Side-chain replacements in a minibinder against acyl-CoA hydrolase

The starting design is an 81-residue, four-helix minibinder that lays its second helix across a strand of its target, acyl-CoA hydrolase, while the other helices reach neighboring patches. All structures here are modeled, so every effect on binding is a prediction and not a measurement.

Target sequence: MITMTEVKGKTANESRVFKTSRVFPTDLNDHNTLFGGKILSEMDMVASISASRHSRKECVTASMDWVDFLHPVRSSDCVSYESFVIWTGRTSMEVFVKVVSEYLISGEKRIAATSFVTFVALSKENNPVPVPRVIPDTEEEKESHRIAVLRAEQRHIRKAESKKVATLLTF

Starting design: SAMREEYRNFFERMPYLRLVAWARILALFYLQQHAGSKKMERLFKKLAKAYRKFRKAYGTPKYEKAREKFIEAAAEFMEAT

Backbone model:
Amino acid sequence: MITMTEVKGKTANESRVFKTSRVFPTDLNDHNTLFGGKILSEMDMVASISASRHSRKECVTASMDWVDFLHPVRSSDCVSYESFVIWTGRTSMEVFVKVVSEYLISGEKRIAATSFVTFVALSKENNPVPVPRVIPDTEEEKESHRIAVLRAEQRHIRKAESKKVATLLTF
Amino acid sequence: SAMREEYRNFFERMPYLRLVAWARILALFYLQQHAGSKKMERLFKKLAKAYRKFRKAYGTPKYEKAREKFIEAAAEFMEAT
């Protein structure tokens, strides 16, 4: 008899997504850097694929944490997005997203931005459903997992920002 | 611009709850990166007003029009980033 035994965890690699794009002049803001909104939308899109690969469900973005913009992305760069699920609750997944710029002439790479995006897996009836646990394997995955655990423990620090956001949207 | 249309398309297929989440994402982004800019403040206030109408219209015949206005305000805000 095949029971409804909880499926063993999935590795972070099973949800890994890569996307690489050229940076065109039309993608640049008045400061000659890649639009912040473009980076946000691309991060959400790759992260949503990671969430669906992990859960094998349709997923909805629940939140995106503070984005650490570490280095501007300029016109001569190639921009790459990498995402994978690094932490799970019962029905939720936290996806780590790393944005890397590469100066194509030299091949020099820099981490341009990082963030954690939270998704909820949904049934066909749009109800939250359980997701497999994630097992970090590589050293990068283990470090990202440790960071995600620390961020979960520090959620109370972000309460004031959450209240400000709610206030801004209601008025 | 070409970016405005791209952002509009990004939001166009989103279900209600995802659009609600994105309003909060954009508000956080505004606080983080653009607070203090008069231009961005004006655009964010327009977005917040459209968001309130969008939320109120959910489940009513006015929903699709309110949704479209919210998406346009969100795309305009993102274009200015």
């Amino acid at each position: 008899m095949i029971t409804m035994t909880e499926v063993k965890g999935k590795t972070a690699n099973e949800s890994r997504v890569f996307k690489t794009s050229r940076v065109f002049p039309t993608d640049l803001n008045d400061h000659n850097t890649l639009f912040g909104g473009k980076i946000l939308s691309e991060m959400d899109m790759v992260a949503s694929i990671s969430a669906s690969r992990h859960s094998r469900k349709e997923c909805v973005t629940a939140s995106m944490d503070w984005v650490d913009f570490l280095h501007p992305v300029r016109s001569s760069d190639c921009v790459s997005y990498e995402s994978f699920v690094i932490w799970t609750g019962r029905t939720s997944m936290e996806v780590f997203v790393k944005v890397v710029s590469e100066y194509l002439i030299s091949g020099e790479k820099r981490i341009a931005a990082t963030s954690f995006v939270t998704f909820v897996a949904l049934s066909k009836e749009n109800n939250p459903v359980p997701v497999p646990r994630v097992i970090p394997d590589t050293e990068e995955e283990k470090e990202s997992h440790r960071i995600a655990v620390l961020r979960a423990e520090q959620r109370h620090i972000r309460k004031a920002e959450s209240k400000k956001v709610a206030t801004l949207l209601t008025f | 611009s070409a970016m405005r249309e791209e952002y509009r398309n990004f939001f166009e297929r989103m279900p209600y709850l995802r659009l609600v989440a994105w309003a909060r994402i954009l508000a956080l982004f505004y606080l983080q990166q653009h607070a203090g800019s008069k231009k961005m403040e004006r655009l964010f206030k327009k977005l917040a007003k459209a968001y309130r109408k969008f939320r109120k219209a959910y489940g009513t015949p006015k929903y699709e029009k309110a949704r479209e206005k919210f998406i346009e305000a969100a795309a305009e805000f993102m274009e200015a980033t």

Along binder helix 2, Arg18 forms a salt bridge with target Asp44, Trp22 lies against target Leu40, Asp44 and Met64, and Ile25 and Phe29 continue the nonpolar face. Helix 1 covers the target from Phe35 to Met45. Helices 2 and 3 meet around Leu168 and Leu169 near the target's C-terminus, and the binder's own tail rests by target Gly37.

Round 1 makes the replacement F29W, and the design is predicted to bind worse than the start. Binder Phe29 fits against target Gly36, Leu40 and Phe69, whereas the tryptophan variant cannot be placed reliably on the target. The larger ring may not fit this space. The start remains the running best.

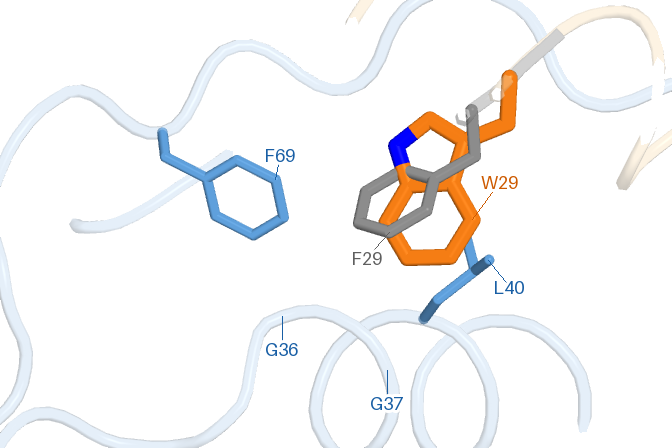
F29W beside target Gly36, Leu40 and Phe69, with the old side chain in gray, the new one in orange and target residues in blue. These views use one predicted model apiece and draw its polar contacts as dashes; a bond that most other predictions lack is treated as absent in the text.

Round 2 combines K69E and T81S, which together are predicted to diminish binding. Binder position 69 has no lasting contact with the target as either lysine or glutamate. Ser81 keeps the hydrogen bond that Thr81 makes to the backbone of target Gly37, but its own backbone no longer bonds to target Asn29. A looser tail could be the cause, though the charge reversal may also matter. Neither is kept.

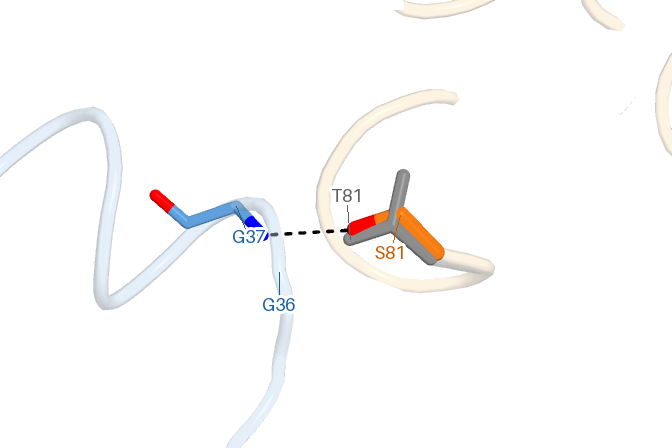
T81S next to target Gly36 and Gly37.

With I25V in round 3, the design is less likely to bind, by the model. Binder Ile25 rests on Ser63 and Met64 of the target strand, and with valine the complex has no dependable arrangement. Valine is just one carbon smaller, which suggests that the full reach of isoleucine matters here. Ile25 stays.

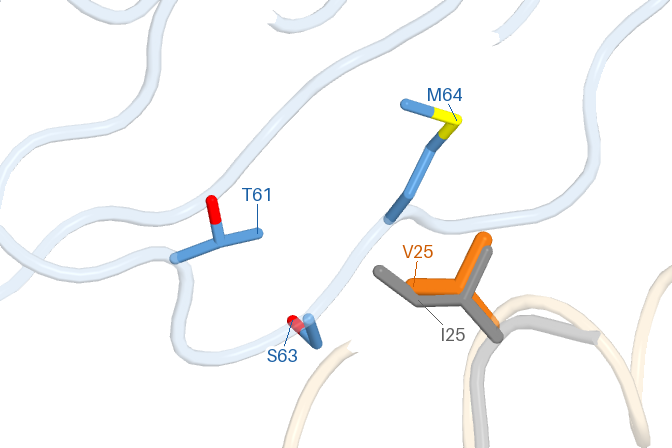
I25V with target Thr61, Ser63 and Met64.

Round 4 pairs A23I with E79I, and the result is predicted to bind more weakly. In the running best, binder Ala23 touches target Leu169, while Glu79 on helix 4 only grazes target Phe35. The variant's placement is too uncertain to show new contacts. Crowding at position 23 is plausible but cannot be separated from the loss of the glutamate, and both replacements are dropped.

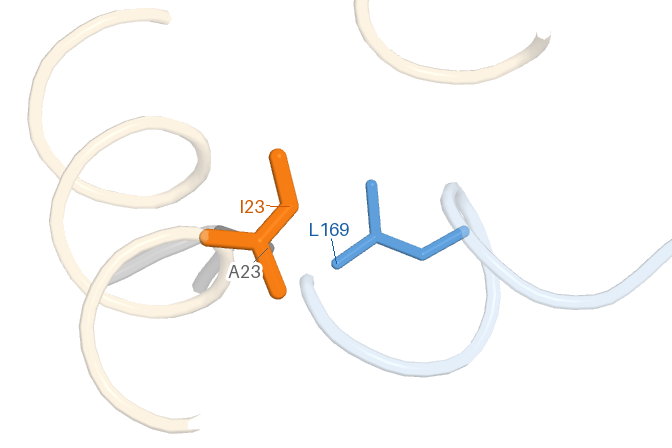
A23I beside target Leu169.

Round 5 tries A23W alone, which is predicted to diminish binding sharply. The methyl group that meets target Leu169 becomes a bulky indole, and no trustworthy bound structure emerges. Taken with the previous round, this suggests that the binder lies too close to the target here to admit a large side chain, even a hydrophobic one. Ala23 is retained.

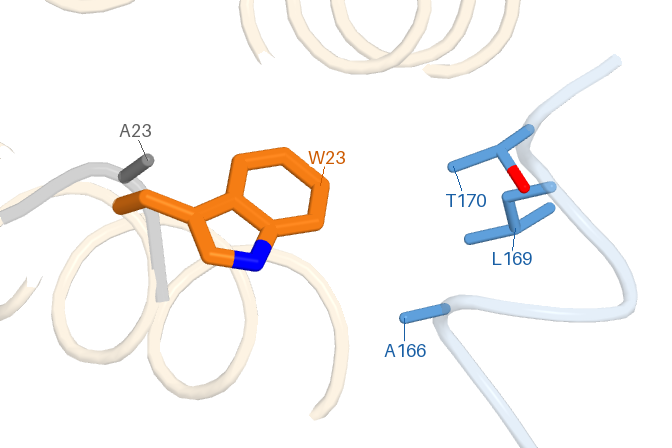
A23W with target Ala166, Leu169 and Thr170.

Round 6 introduces L17R and R24H, both on helix 2, and the design is predicted to bind far better. Binder Leu17 hardly reaches target Val60, but Arg17 lies against it and hydrogen-bonds to the backbone of target Asn126. Arginine can suit such an edge site because it offers both a long nonpolar stem and a polar tip. Binder Arg24 touches target Val165 and Leu169, and the more compact His24 keeps the Leu169 contact.

Nearby, binder Arg18 settles against target Thr61, and binder Trp22 gains a hydrogen bond to target Asp44. The whole helix may be better seated, although neither replacement can be credited separately. Both are carried forward in the new running best.

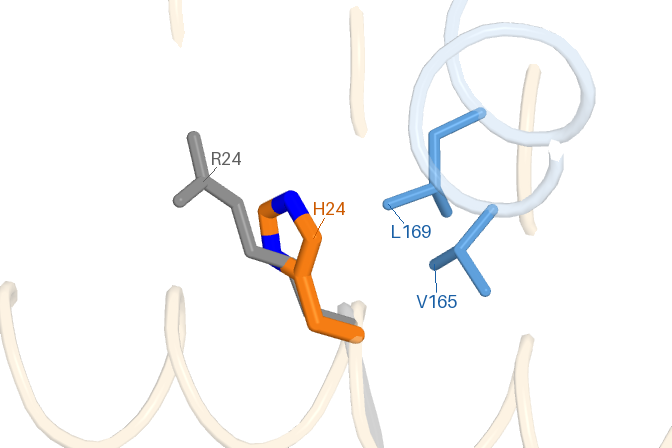
R24H beside target Val165 and Leu169.

In round 7, L28E and T81S give a design predicted to bind worse than this running best. Binder Leu28 contacts target Asp65, Trp66 and Val165. Glu28 holds on to Trp66 alone, adding a hydrogen bond to its backbone, and a negative charge may be unwelcome so near Asp65. Ser81 again loses the bond to target Asn29, along with a contact to Gly36, and binder Arg18 eases away from target Thr61. Either replacement could be responsible, and neither is adopted.

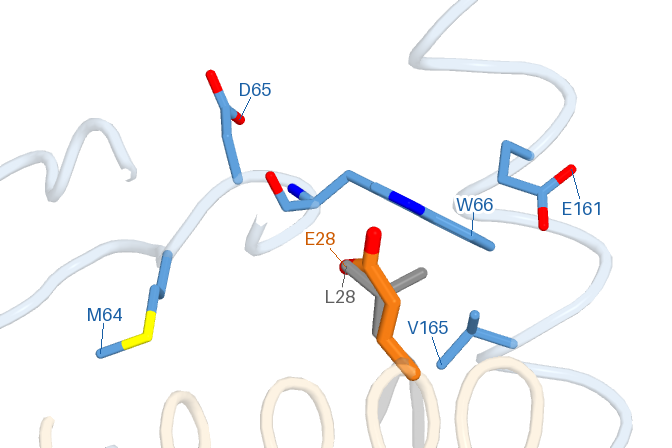
L28E among target Asp65, Trp66, Glu161 and Val165.

Round 8 brings A27W and Q32M, leaving the design much less likely to bind, by the model. Binder Ala27 sits against target Leu169, and binder Gln32 lies along target Trp66 while hydrogen-bonding to the backbone of Val67. The variant finds no convincing position on the target. Tryptophan may overfill a tight spot, and methionine lacks glutamine's hydrogen-bonding amide, so both could contribute. The pair is discarded.

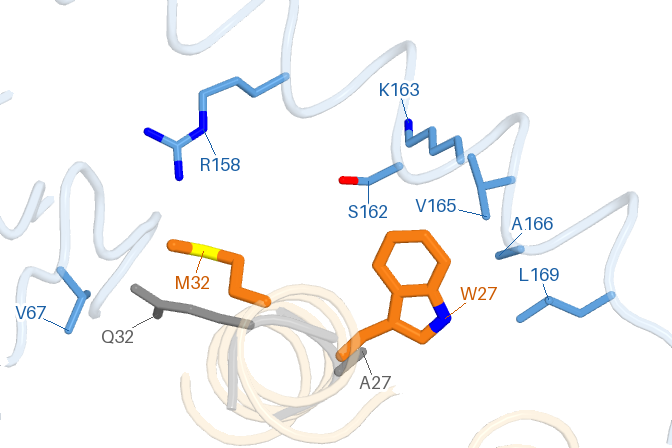
A27W and Q32M with target Val67, Val165, Ala166 and Leu169.

Y7F, in round 9, is predicted to boost binding. On binder helix 1, Tyr7 lies over target Gly37 and Lys38 and hydrogen-bonds to the Lys38 backbone. Phe7 gives up that bond, stays against both residues and adds target Phe35. Removing the hydroxyl probably lets the ring settle beside this aromatic neighbor. Elsewhere, binder Met3, Glu6 and Arg17 gain contacts with target Asp27, Lys38 and Leu122, respectively, while binder Arg18 sits less closely on target Thr61. Y7F joins L17R and R24H in the running best.

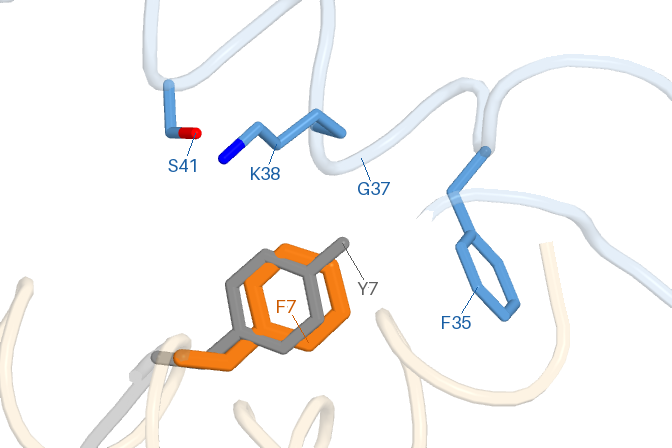
Y7F with target Phe35, Gly37, Lys38 and Ser41.

Round 10 tests F10W with F29Q, and the variant is predicted to bind more weakly. Binder Trp10 covers target Ser41, Asp44 and Met45 just as Phe10 does. Gln29 still reaches target Leu40 but loses Gly36 and Phe69. Binder Arg18 and Trp22 also lose their hydrogen bonds to target Thr61 and Asp44, and new contacts from binder Met3 and Gln33 apparently do not compensate. A polar amide seems a poor substitute for the ring at position 29, though F10W may share the cost. The running best stands.

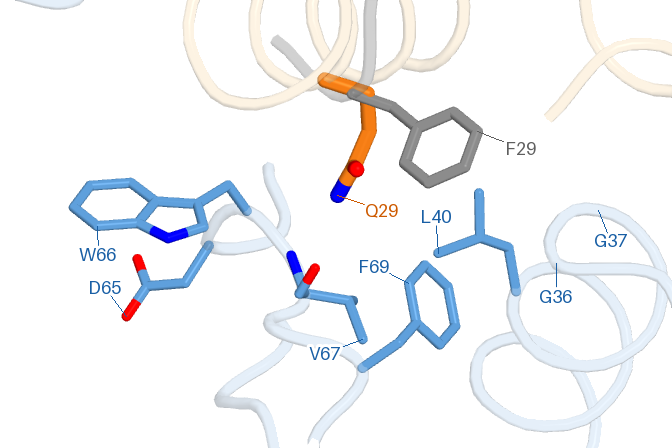
F29Q near target Gly36, Leu40, Val67 and Phe69.

Round 11 makes F7T, and the design is predicted to bind worse. Where binder Phe7 spans target Phe35, Gly37 and Lys38, threonine merely brushes Phe35. The contacts that binder Met3 and Glu6 gained in round 9 disappear too. Threonine looks too short to cover the patch, so Phe7 remains.

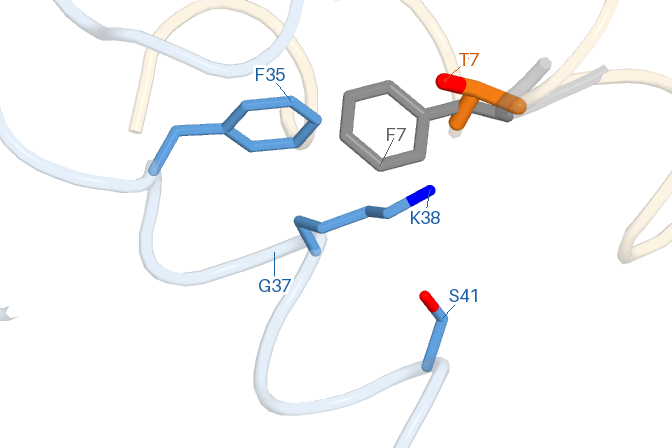
F7T with target Phe35, Gly37, Lys38 and Ser41.

After E79K in round 12, the design is predicted to bind about as well as the running best. Binder Lys79 leans on target Phe35, which Glu79 scarcely reaches, but binder Glu6 and Arg17 lose close contact with target Lys38 and Leu122. The changes may cancel, or this rim position may matter little. The replacement is not carried forward.

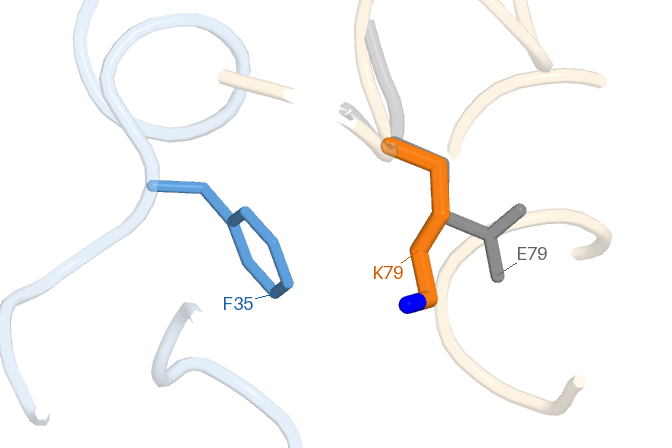
E79K beside target Phe35.

Round 13 tries F7K, which is predicted to diminish binding severely. The ring's contacts with target Phe35, Gly37 and Lys38 vanish, and binder Lys7 puts a positive charge close to that of target Lys38. Binder Glu6 also stops resting against Lys38. Repulsion on top of lost nonpolar contact would explain why lysine costs more than threonine. Phe7 is kept.

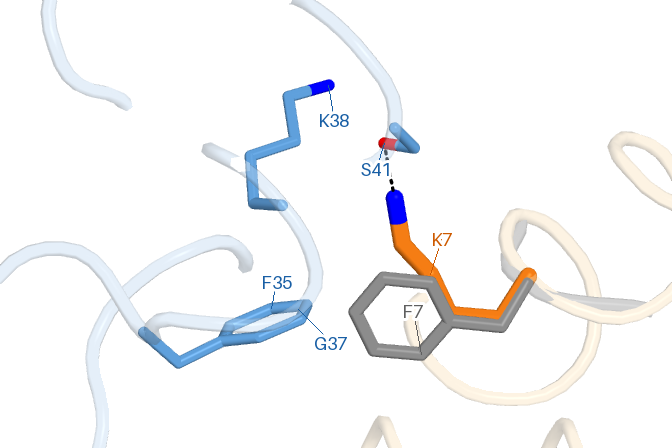
F7K with target Phe35, Gly37, Lys38 and Ser41.

P15W and L31E come together in round 14, and by the model the design is far less likely to bind. Binder Pro15, in the loop before helix 2, lightly touches target Val60, whereas Trp15 lies on target Leu122. Binder Arg17 loses Leu122, perhaps displaced by the new ring. The hydrogen bond from binder Arg18 to target Thr61 also goes, as does the close fit of binder Glu6 against target Lys38. Position 31 only trades a faint contact with target Lys164 for one with Leu168, which explains little. The two effects cannot be separated, and both replacements are set aside.

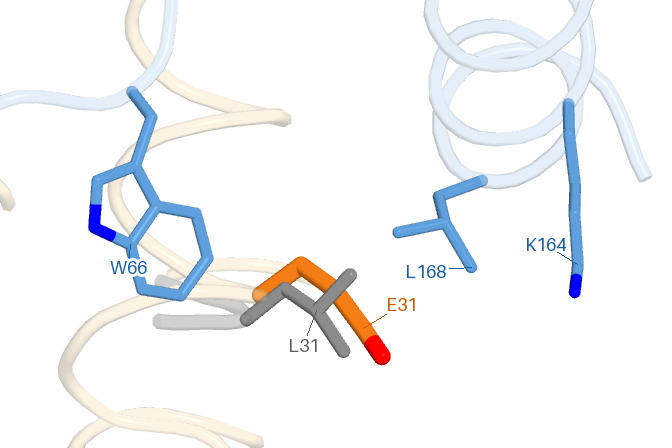
L31E near target Trp66, Lys164 and Leu168.

Round 15 makes W22Y, and the design is predicted to bind much more weakly. Binder Trp22 fills the space among target Leu40, Ser41, Asp44 and Met64 and hydrogen-bonds to Asp44. Tyr22 still touches and bonds to Asp44 but loses the rest, and binder Arg17 slips off target Leu122. The hydrogen bond alone seems insufficient without the broad surface of the indole. Trp22 stays.

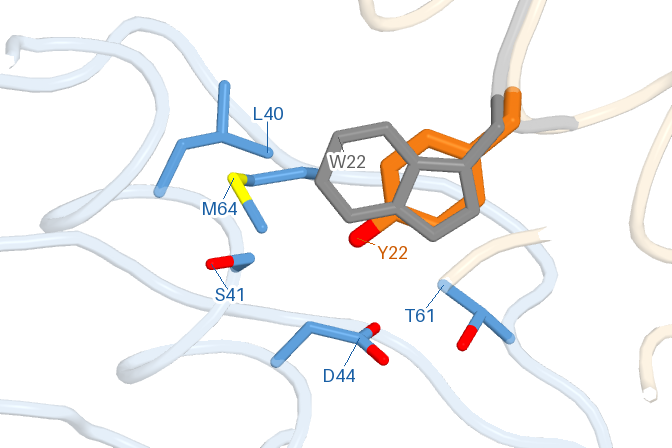
W22Y among target Leu40, Ser41, Asp44 and Met64.

The best design overall is the one from round 9, which carries Y7F, L17R and R24H. It is predicted to bind far more tightly than the start, and its interface is modeled with confidence. In this complex, binder Arg17 lies against target Val60 and Leu122 without the earlier bond to Asn126, and binder His24 touches both Val165 and Leu169 of the target.

Final design: SAMREEFRNFFERMPYRRLVAWAHILALFYLQQHAGSKKMERLFKKLAKAYRKFRKAYGTPKYEKAREKFIEAAAEFMEAT

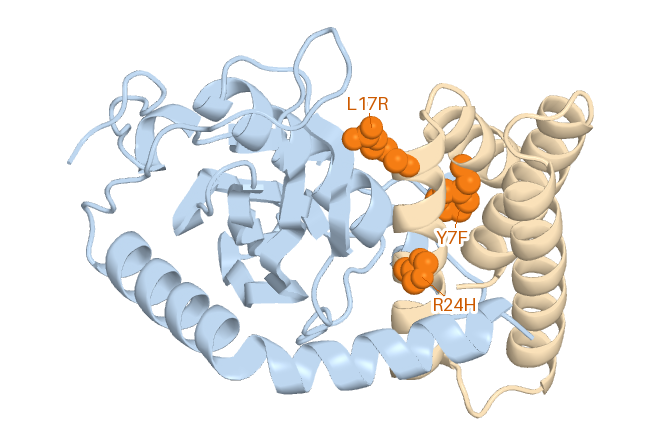
The whole final complex, with the target in pale blue, the binder in pale orange and the side chains changed by Y7F, L17R and R24H as orange spheres.

Against this target, the predictions favor closely fitted nonpolar side chains at the center of the interface. On the binder, that means tryptophan at 22 between target Leu40, Asp44 and Met64, isoleucine at 25 on the target strand, phenylalanine at 29 by target Leu40 and Phe69, and phenylalanine at 7 by target Phe35 and Lys38. They also favor arginine at 17 with histidine at 24, supported only as a pair. The best design keeps polar links from binder Arg18 to target Asp44 and Thr61, from Gln32 to target Val67, and from Thr81 to target Asn29 and Gly37, though none of these is tested alone.

Facing target Leu169, the predictions favor a small side chain at binder position 23 and probably at 27. They argue against added bulk at 23 or 29, a smaller side chain at 22 or 25, and a short polar or positively charged residue at 7. Glutamate at 28 or 31 and serine at 81 are also doubtful choices, although that evidence comes only from paired replacements.